A tyrosine on one helix of Acinetobacter lysozyme lay against the light chain of the starting antibody Fv, while the heavy-chain CDR-H3 loop reached across nearby helical side chains. This enzyme was the target. Every structure here was computed, and each effect on binding is a computational prediction rather than an experimental measurement.

Target sequence: MYLKYMVSDLKKFEAAVNKVTVALNQNQFDALVSLTYNIGTGAFSDSTLLKKLNSGDYKGAAVQFDVWVKAGGKRMQGLVNRRALERKLFEKAV

Starting design: VH: EVKLLESGPGLVAPSESLSITCTISGFSLTRISVSWIRQPPGKGLEWLGVIRSSGRKRFNSLFKSRLSITRDNSKSQVFLEMDSLQTDDTAMYYCAKDFIFDMLAYWGQGTSVTVSS VL: EIVMTQSPKFMSTSIGDRVNITCKATQNVDMLLTWYQQKPGQSPQALIFLATSRITGVPARFTGSGSGTDFTLTINNVKSEDLADYFCLQTRSKPYTFGSGTKLEIK

Predicted starting complex, target first:
Amino acid sequence: MYLKYMVSDLKKFEAAVNKVTVALNQNQFDALVSLTYNIGTGAFSDSTLLKKLNSGDYKGAAVQFDVWVKAGGKRMQGLVNRRALERKLFEKAV
Amino acid sequence: EVKLLESGPGLVAPSESLSITCTISGFSLTRISVSWIRQPPGKGLEWLGVIRSSGRKRFNSLFKSRLSITRDNSKSQVFLEMDSLQTDDTAMYYCAKDFIFDMLAYWGQGTSVTVSS
Amino acid sequence: EIVMTQSPKFMSTSIGDRVNITCKATQNVDMLLTWYQQKPGQSPQALIFLATSRITGVPARFTGSGSGTDFTLTINNVKSEDLADYFCLQTRSKPYTFGSGTKLEIK
């Protein structure tokens, strides 16, 4: 039971990122999946990050990771740190 | 559904080589990284290495001189080869699909390898 | 290589208890730490990654905390199905290394 739900839910976040219309290397894919897992597929689909990315603006998309740092309206240092790790991964050469 | 399945020889004589095949379904190898891990009986887990979607490989330095990791995208298979086996190489061998930040999210059931004369 | 030291090695507990399992790294691993559960005869399964992020479907009674070198997995309201070995994994630096393990028994 528990394993079945876990496998299914991970695939949905990967599937959401698979809808990106520009090329992604594995680092970019993983960074986007990590972000989407945290903020949700709806928020990702509506994001400025996705708009910039689909227009080919990879650098502008990378900056947009830093926007997602609040929980309950408060800036959270843990989210700031996670976004920085995700952005660094997104920008990392393969 | 993502599945990984290890297939190996079961029994290997000392000084001989090990070959294990990981068959993956539910995902294209061109889009995933696959790691190899082993667990000696009653002991902890040891990370052996990874082959990335690009084909790039990394090995645990303790095993690097004896290991080879290769893949065949058309068969959806990844291969682990290890040379010069000794009895302390007896273990359960796993393949696993990496997820974000190289966490090992999807594990095969493992294949037991015993090194004995 | 980064050595991951877990404690305790063995813990016997009662249903409903709160259990803390710790991992300590010899070097900073940032938040790049994953907790695994391995039930008898099974392969490991991920519970928590990036130190605090629960895998979807993992019960909320499992929580992770810490960063840098000191990490804790907390199991609140222990249930009989929590009987397992628990391991941490750091993925900050290769070779990736697992913690030594904690065997949890239920009285």

Numbering runs sequentially along each chain, with no antibody numbering scheme. Binder residues are marked heavy-chain or light-chain, and unmarked ones, such as that tyrosine, Y37, belong to the target. Each round mutated the running best.

Round 1 paired heavy-chain I100P + light-chain L50K. The isoleucine had rested on D30, V33 and S34, and the leucine on R82. The pair was strongly disfavored by the calculation. No reliable binding pose emerged, so the cause is uncertain, but proline may have distorted the loop, and lysine may have been repelled by R82.

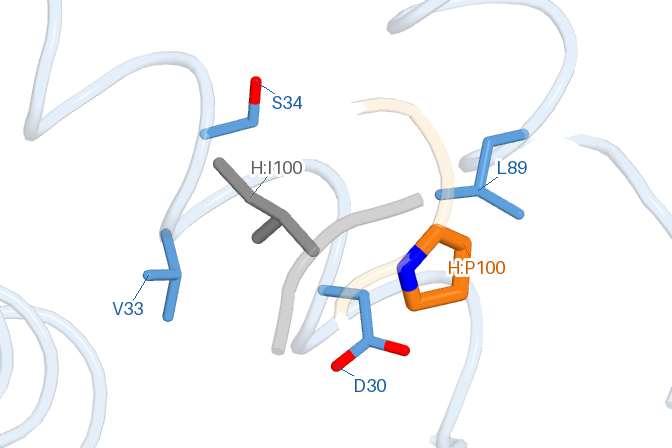
Heavy-chain I100P near D30, V33, S34 and L89, with the old side chain gray, the new one orange and target residues blue. The close-ups each come from a single predicted structure, whose polar contacts are dashed; the text goes by what most predictions agree on, which may be fewer bonds.

Round 2 tried heavy-chain S53G + light-chain M31P, replacing a serine hydrogen-bonded to Q26 and a methionine lying against R82 and L85. The modelled interface deteriorated. Glycine made no lasting contact, proline reached only L85, and the pose shifted. Both residues were probably too short to do their predecessors' jobs.

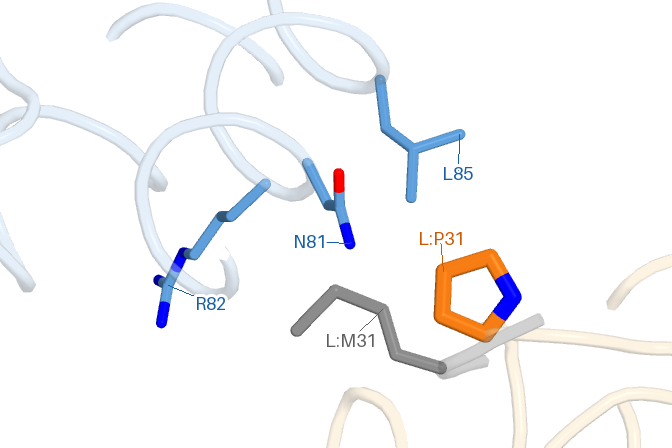
Light-chain M31P beside N81, R82 and L85.

In round 3 came heavy-chain I100V + light-chain S53T. The isoleucine sat on D30, V33 and S34, and the serine hydrogen-bonded to R82. This design scored above the start and became the running best. Valine kept the isoleucine's contacts, while threonine preserved the hydrogen bond and added packing on Y37, perhaps through its extra methyl group. Heavy-chain F99 also reached Y37, and the light-chain framework met Y2 and Y5. Either mutation could have been responsible.

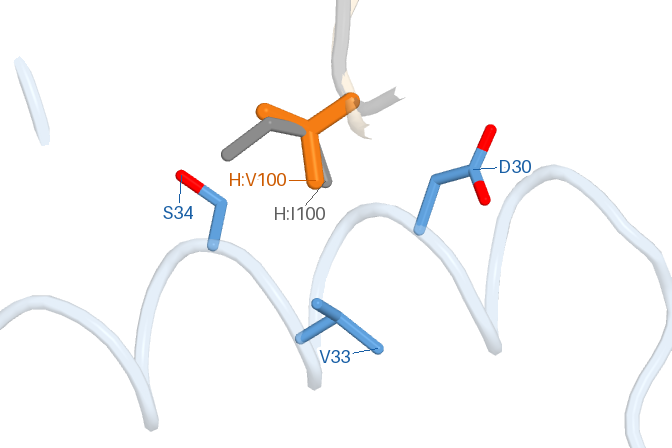
Heavy-chain I100V with D30, V33 and S34.

Round 4 made light-chain I55S + T56K. The isoleucine had touched L10, while the threonine packed on D9 and hydrogen-bonded to Y37 through both side chain and backbone. The pair was expected to hurt binding. Serine touched M6 instead, and lysine packed on D9, F13 and Y37 but kept only the backbone hydrogen bond. Heavy-chain V100 also slipped off D30. The new contacts apparently did not repay these losses.

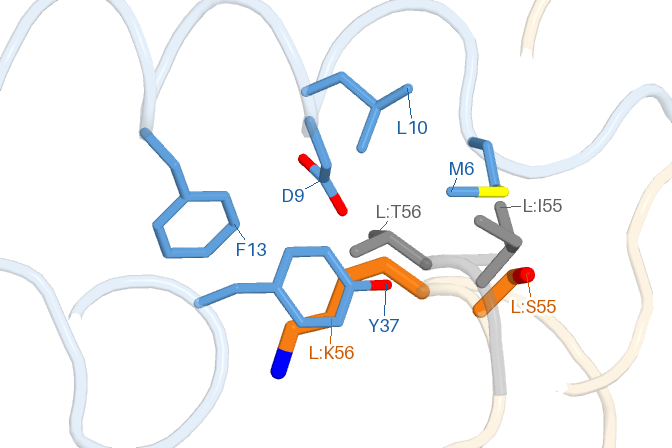
Light-chain T56K + I55S among M6, D9, L10, F13 and Y37.

Round 5 combined heavy-chain F101Y + light-chain D30T. The phenylalanine lay against L85, E86 and L89, and the aspartate merely grazed L85. The variant scored far below the running best. Tyrosine hydrogen-bonded to the E86 backbone and touched S34, E86 and L89 but left L85, and threonine had no stable contact. Accommodating the hydroxyl may have drawn the ring away from a good hydrophobic fit.

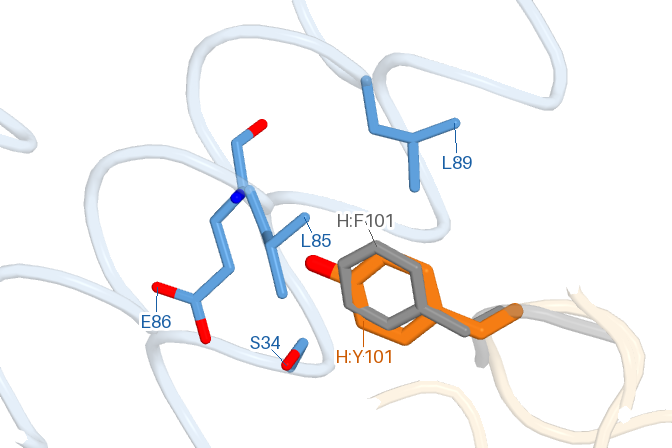
Heavy-chain F101Y near S34, L85, E86 and L89.

Round 6 introduced heavy-chain R31F + L104M. By now the arginine only brushed Q26, and the leucine had no persistent target contact. The modelled interface improved, and both mutations were kept. Phenylalanine spread across L24, N25, Q26 and F29, while methionine stayed off the target and the light-chain framework lost contacts with Y2 and Y5. A flat ring covering this patch is the likelier explanation, though an indirect effect of methionine remains possible.

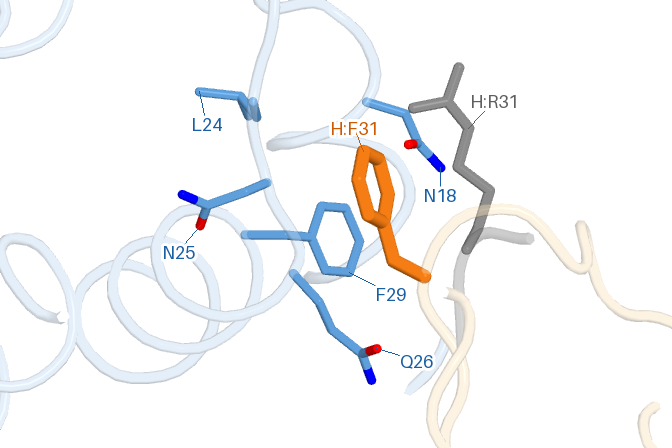
Heavy-chain R31F with N18, L24, N25, Q26 and F29.

Round 7 tested heavy-chain R56Y + Y106K. The arginine scarcely reached V94, and the tyrosine covered V7 and L10. The calculation disfavored the pair by a wide margin. The new tyrosine found no steady partner, and lysine held only V7. Swapping a ring for a charge beside hydrophobic L10 was plausibly the main cost.

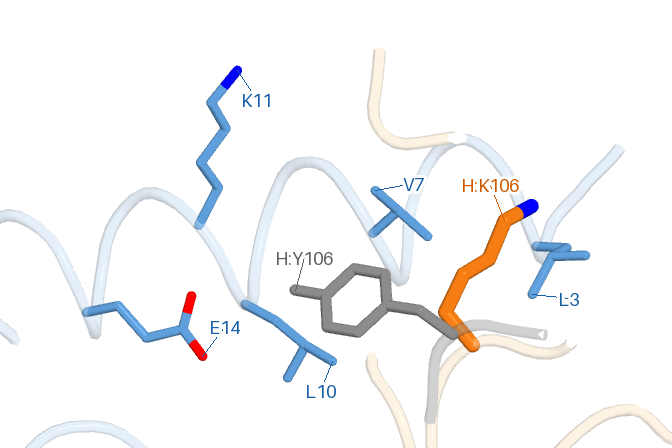
Heavy-chain Y106K near V7, L10, K11 and E14.

Round 8 brought heavy-chain F31R + light-chain T53D, removing the ring on L24, N25, Q26 and F29 and the threonine that touched Y37 and hydrogen-bonded to R82. The design scored about level with the running best, which stayed in place. Arginine hydrogen-bonded to N18, and aspartate formed a salt bridge with R82 while still touching Y37. These polar contacts may have offset the lost packing, or both mutations may have mattered little.

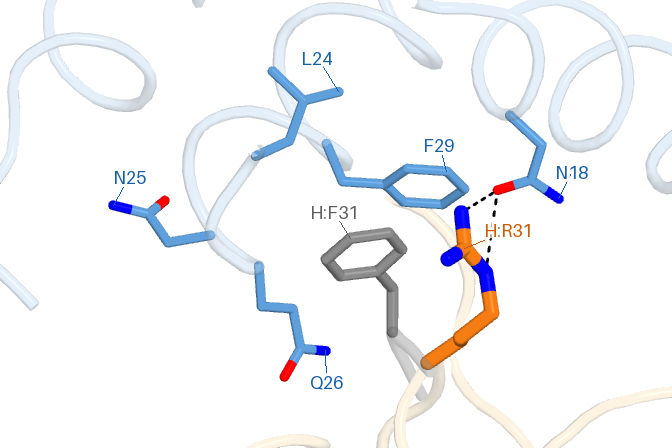
Heavy-chain F31R beside N18, L24, N25, Q26 and F29.

In round 9, heavy-chain F101I + light-chain F49D replaced one ring lying on L85, E86 and L89 and another lying on Y37. The pair was expected to hurt binding badly. The model could not place the antibody with confidence. Losing aromatic packing on both sides of the site may explain this, but the blame cannot be divided.

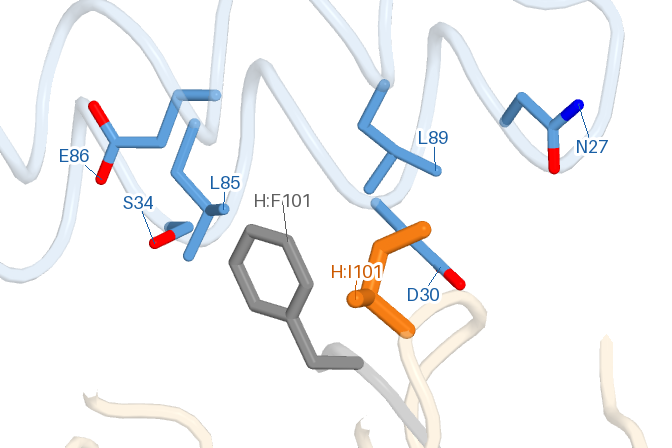
Heavy-chain F101I near S34, L85, E86 and L89, with the variant laid onto the earlier design's pose.

Round 10 paired heavy-chain V100N + light-chain D30N. The valine contacted D30, V33 and S34, and the aspartate lightly touched L85. The modelled interface deteriorated sharply. The heavy-chain asparagine retained only S34, and neighboring heavy-chain F99 lost E14 and Y37, whereas the light-chain asparagine still grazed L85. A polar amide probably suited the surface around V33 poorly and unsettled the loop.

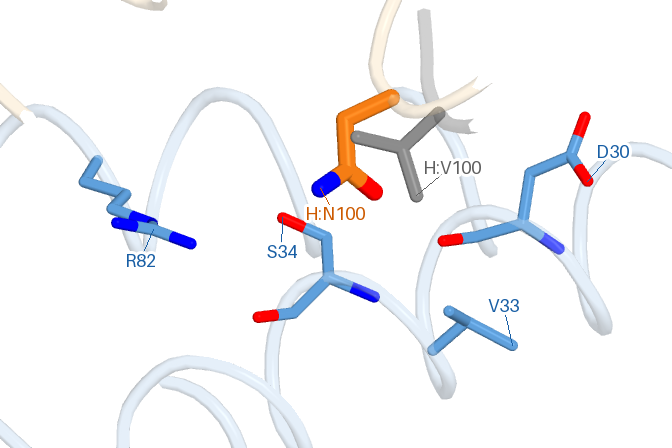
Heavy-chain V100N with D30, V33, S34 and R82.

Round 11 made light-chain M31L + K94N. The methionine packed on R82 and L85, and the lysine had no regular target contact. The calculation favored this design, making it the running best. Leucine kept both contacts and added N81, while asparagine remained off the target. The branched side chain may have fitted this helix more snugly, although removing a positive charge could also have contributed. The gain came despite heavy-chain S53 losing its hydrogen bonds to Q26.

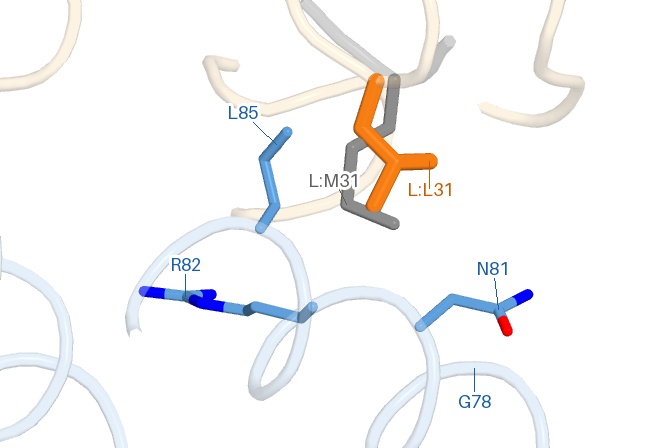
Light-chain M31L near N81, R82 and L85.

Round 12 tried heavy-chain F31V + R56M, exchanging the ring on L24, N25, Q26 and F29 and the arginine at the edge of V94. It scored below the running best. Neither replacement held a target contact, although heavy-chain S53 regained its bonds to Q26. Valine seemed too short either to cover the patch like phenylalanine or to reach N18 like arginine.

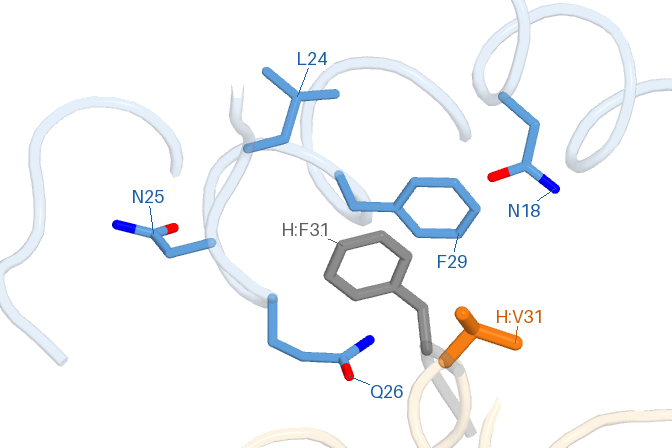
Heavy-chain F31V with N18, L24, N25, Q26 and F29.

Round 13 combined heavy-chain R52H + F101Y. The arginine skimmed Q26 and N27, and the phenylalanine sat on L85, E86 and L89. The result was heavily disfavored by the calculation. Histidine barely met Q26, tyrosine kept L85 and L89 but lost E86, and light-chain L31 left N81. Tyrosine had now fared badly with different partner mutations, suggesting that its hydroxyl was unwelcome here.

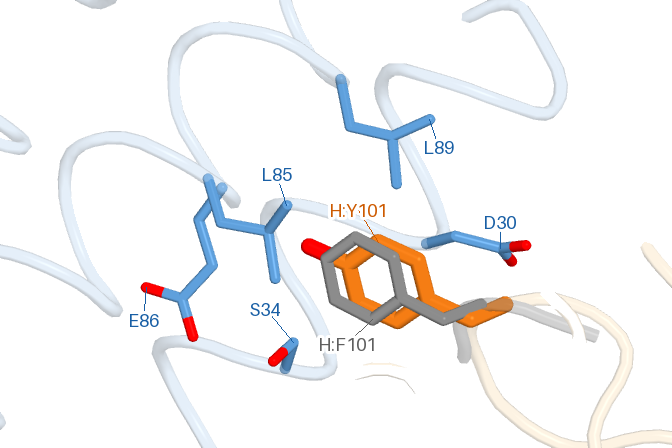
Heavy-chain F101Y among D30, S34, L85, E86 and L89.

In round 14, heavy-chain F99M + V100Y altered adjacent loop residues. The phenylalanine spanned L10, E14, V33 and Y37, and the valine touched D30, V33 and S34. The modelled interface deteriorated greatly. Methionine held only L10, and although tyrosine kept the valine's partners, the pose shifted and light-chain F49 and R54 lost their contacts with Y37. Moving the bulk one position along the loop likely spoiled the fit.

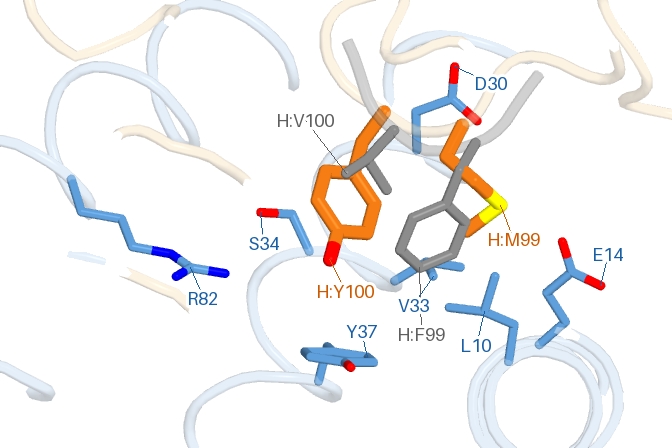
Heavy-chain V100Y + F99M near L10, E14, D30, V33, S34 and Y37.

Round 15 tested heavy-chain R56L + F99K, replacing the arginine that grazed V94 and the ring on L10, E14, V33 and Y37. The design scored far below the running best. No dependable pose was found. Lysine might in principle have paired with E14, but was probably a poor substitute among the hydrophobic neighbors.

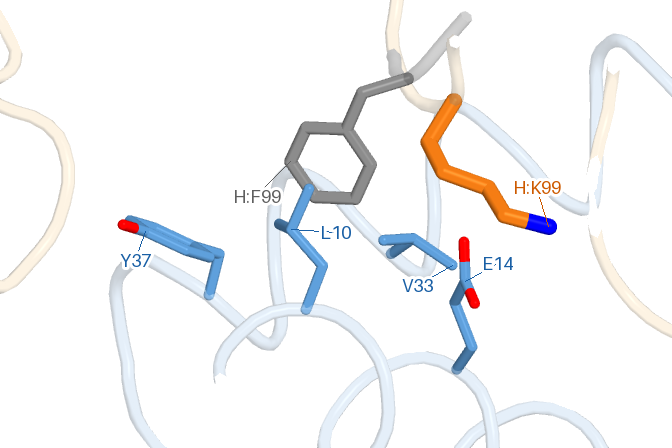
Heavy-chain F99K beside L10, E14, V33 and Y37.

The best design overall was that of round 11, carrying heavy-chain R31F + I100V + L104M and light-chain M31L + S53T + K94N. It scored far above the start, with a confidently predicted interface.

Final design: VH: EVKLLESGPGLVAPSESLSITCTISGFSLTFISVSWIRQPPGKGLEWLGVIRSSGRKRFNSLFKSRLSITRDNSKSQVFLEMDSLQTDDTAMYYCAKDFVFDMMAYWGQGTSVTVSS VL: EIVMTQSPKFMSTSIGDRVNITCKATQNVDLLLTWYQQKPGQSPQALIFLATTRITGVPARFTGSGSGTDFTLTINNVKSEDLADYFCLQTRSNPYTFGSGTKLEIK

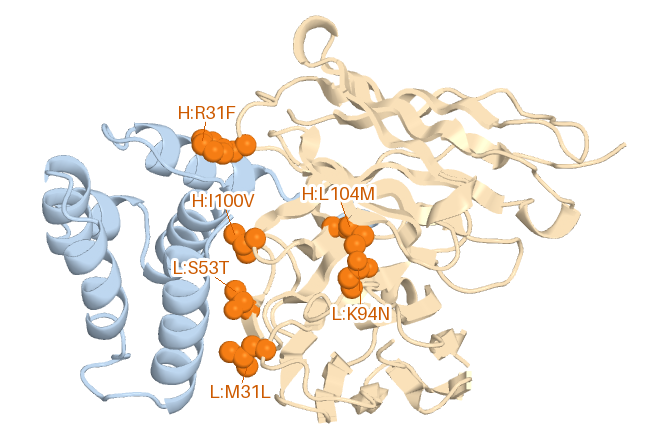
The whole final complex, with the target pale blue, the binder pale orange and side chains that differ from the start as orange spheres.

Because mutations came in pairs, preferences at single positions are inferences. The predictions favor a hydrophobic CDR-H3, with heavy-chain F99 across L10, V33 and Y37, a compact branched residue such as heavy-chain V100 over V33, and heavy-chain F101 against L85 and L89. Heavy-chain Y106 covered V7 and L10, and heavy-chain K97 supplied a salt bridge to E14. At heavy-chain position 31, phenylalanine suited the patch around F29, though arginine scored comparably when paired with light-chain T53D.

On the light chain, the predictions favor keeping F49 and T56 against Y37, a leucine at position 31 against L85, and a small polar or acidic partner for R82 at position 53. They argue against prolines at the contact positions tried, charges in place of the central aromatic rings, a hydroxyl on heavy-chain F101, and polar or bulky residues at heavy-chain position 100.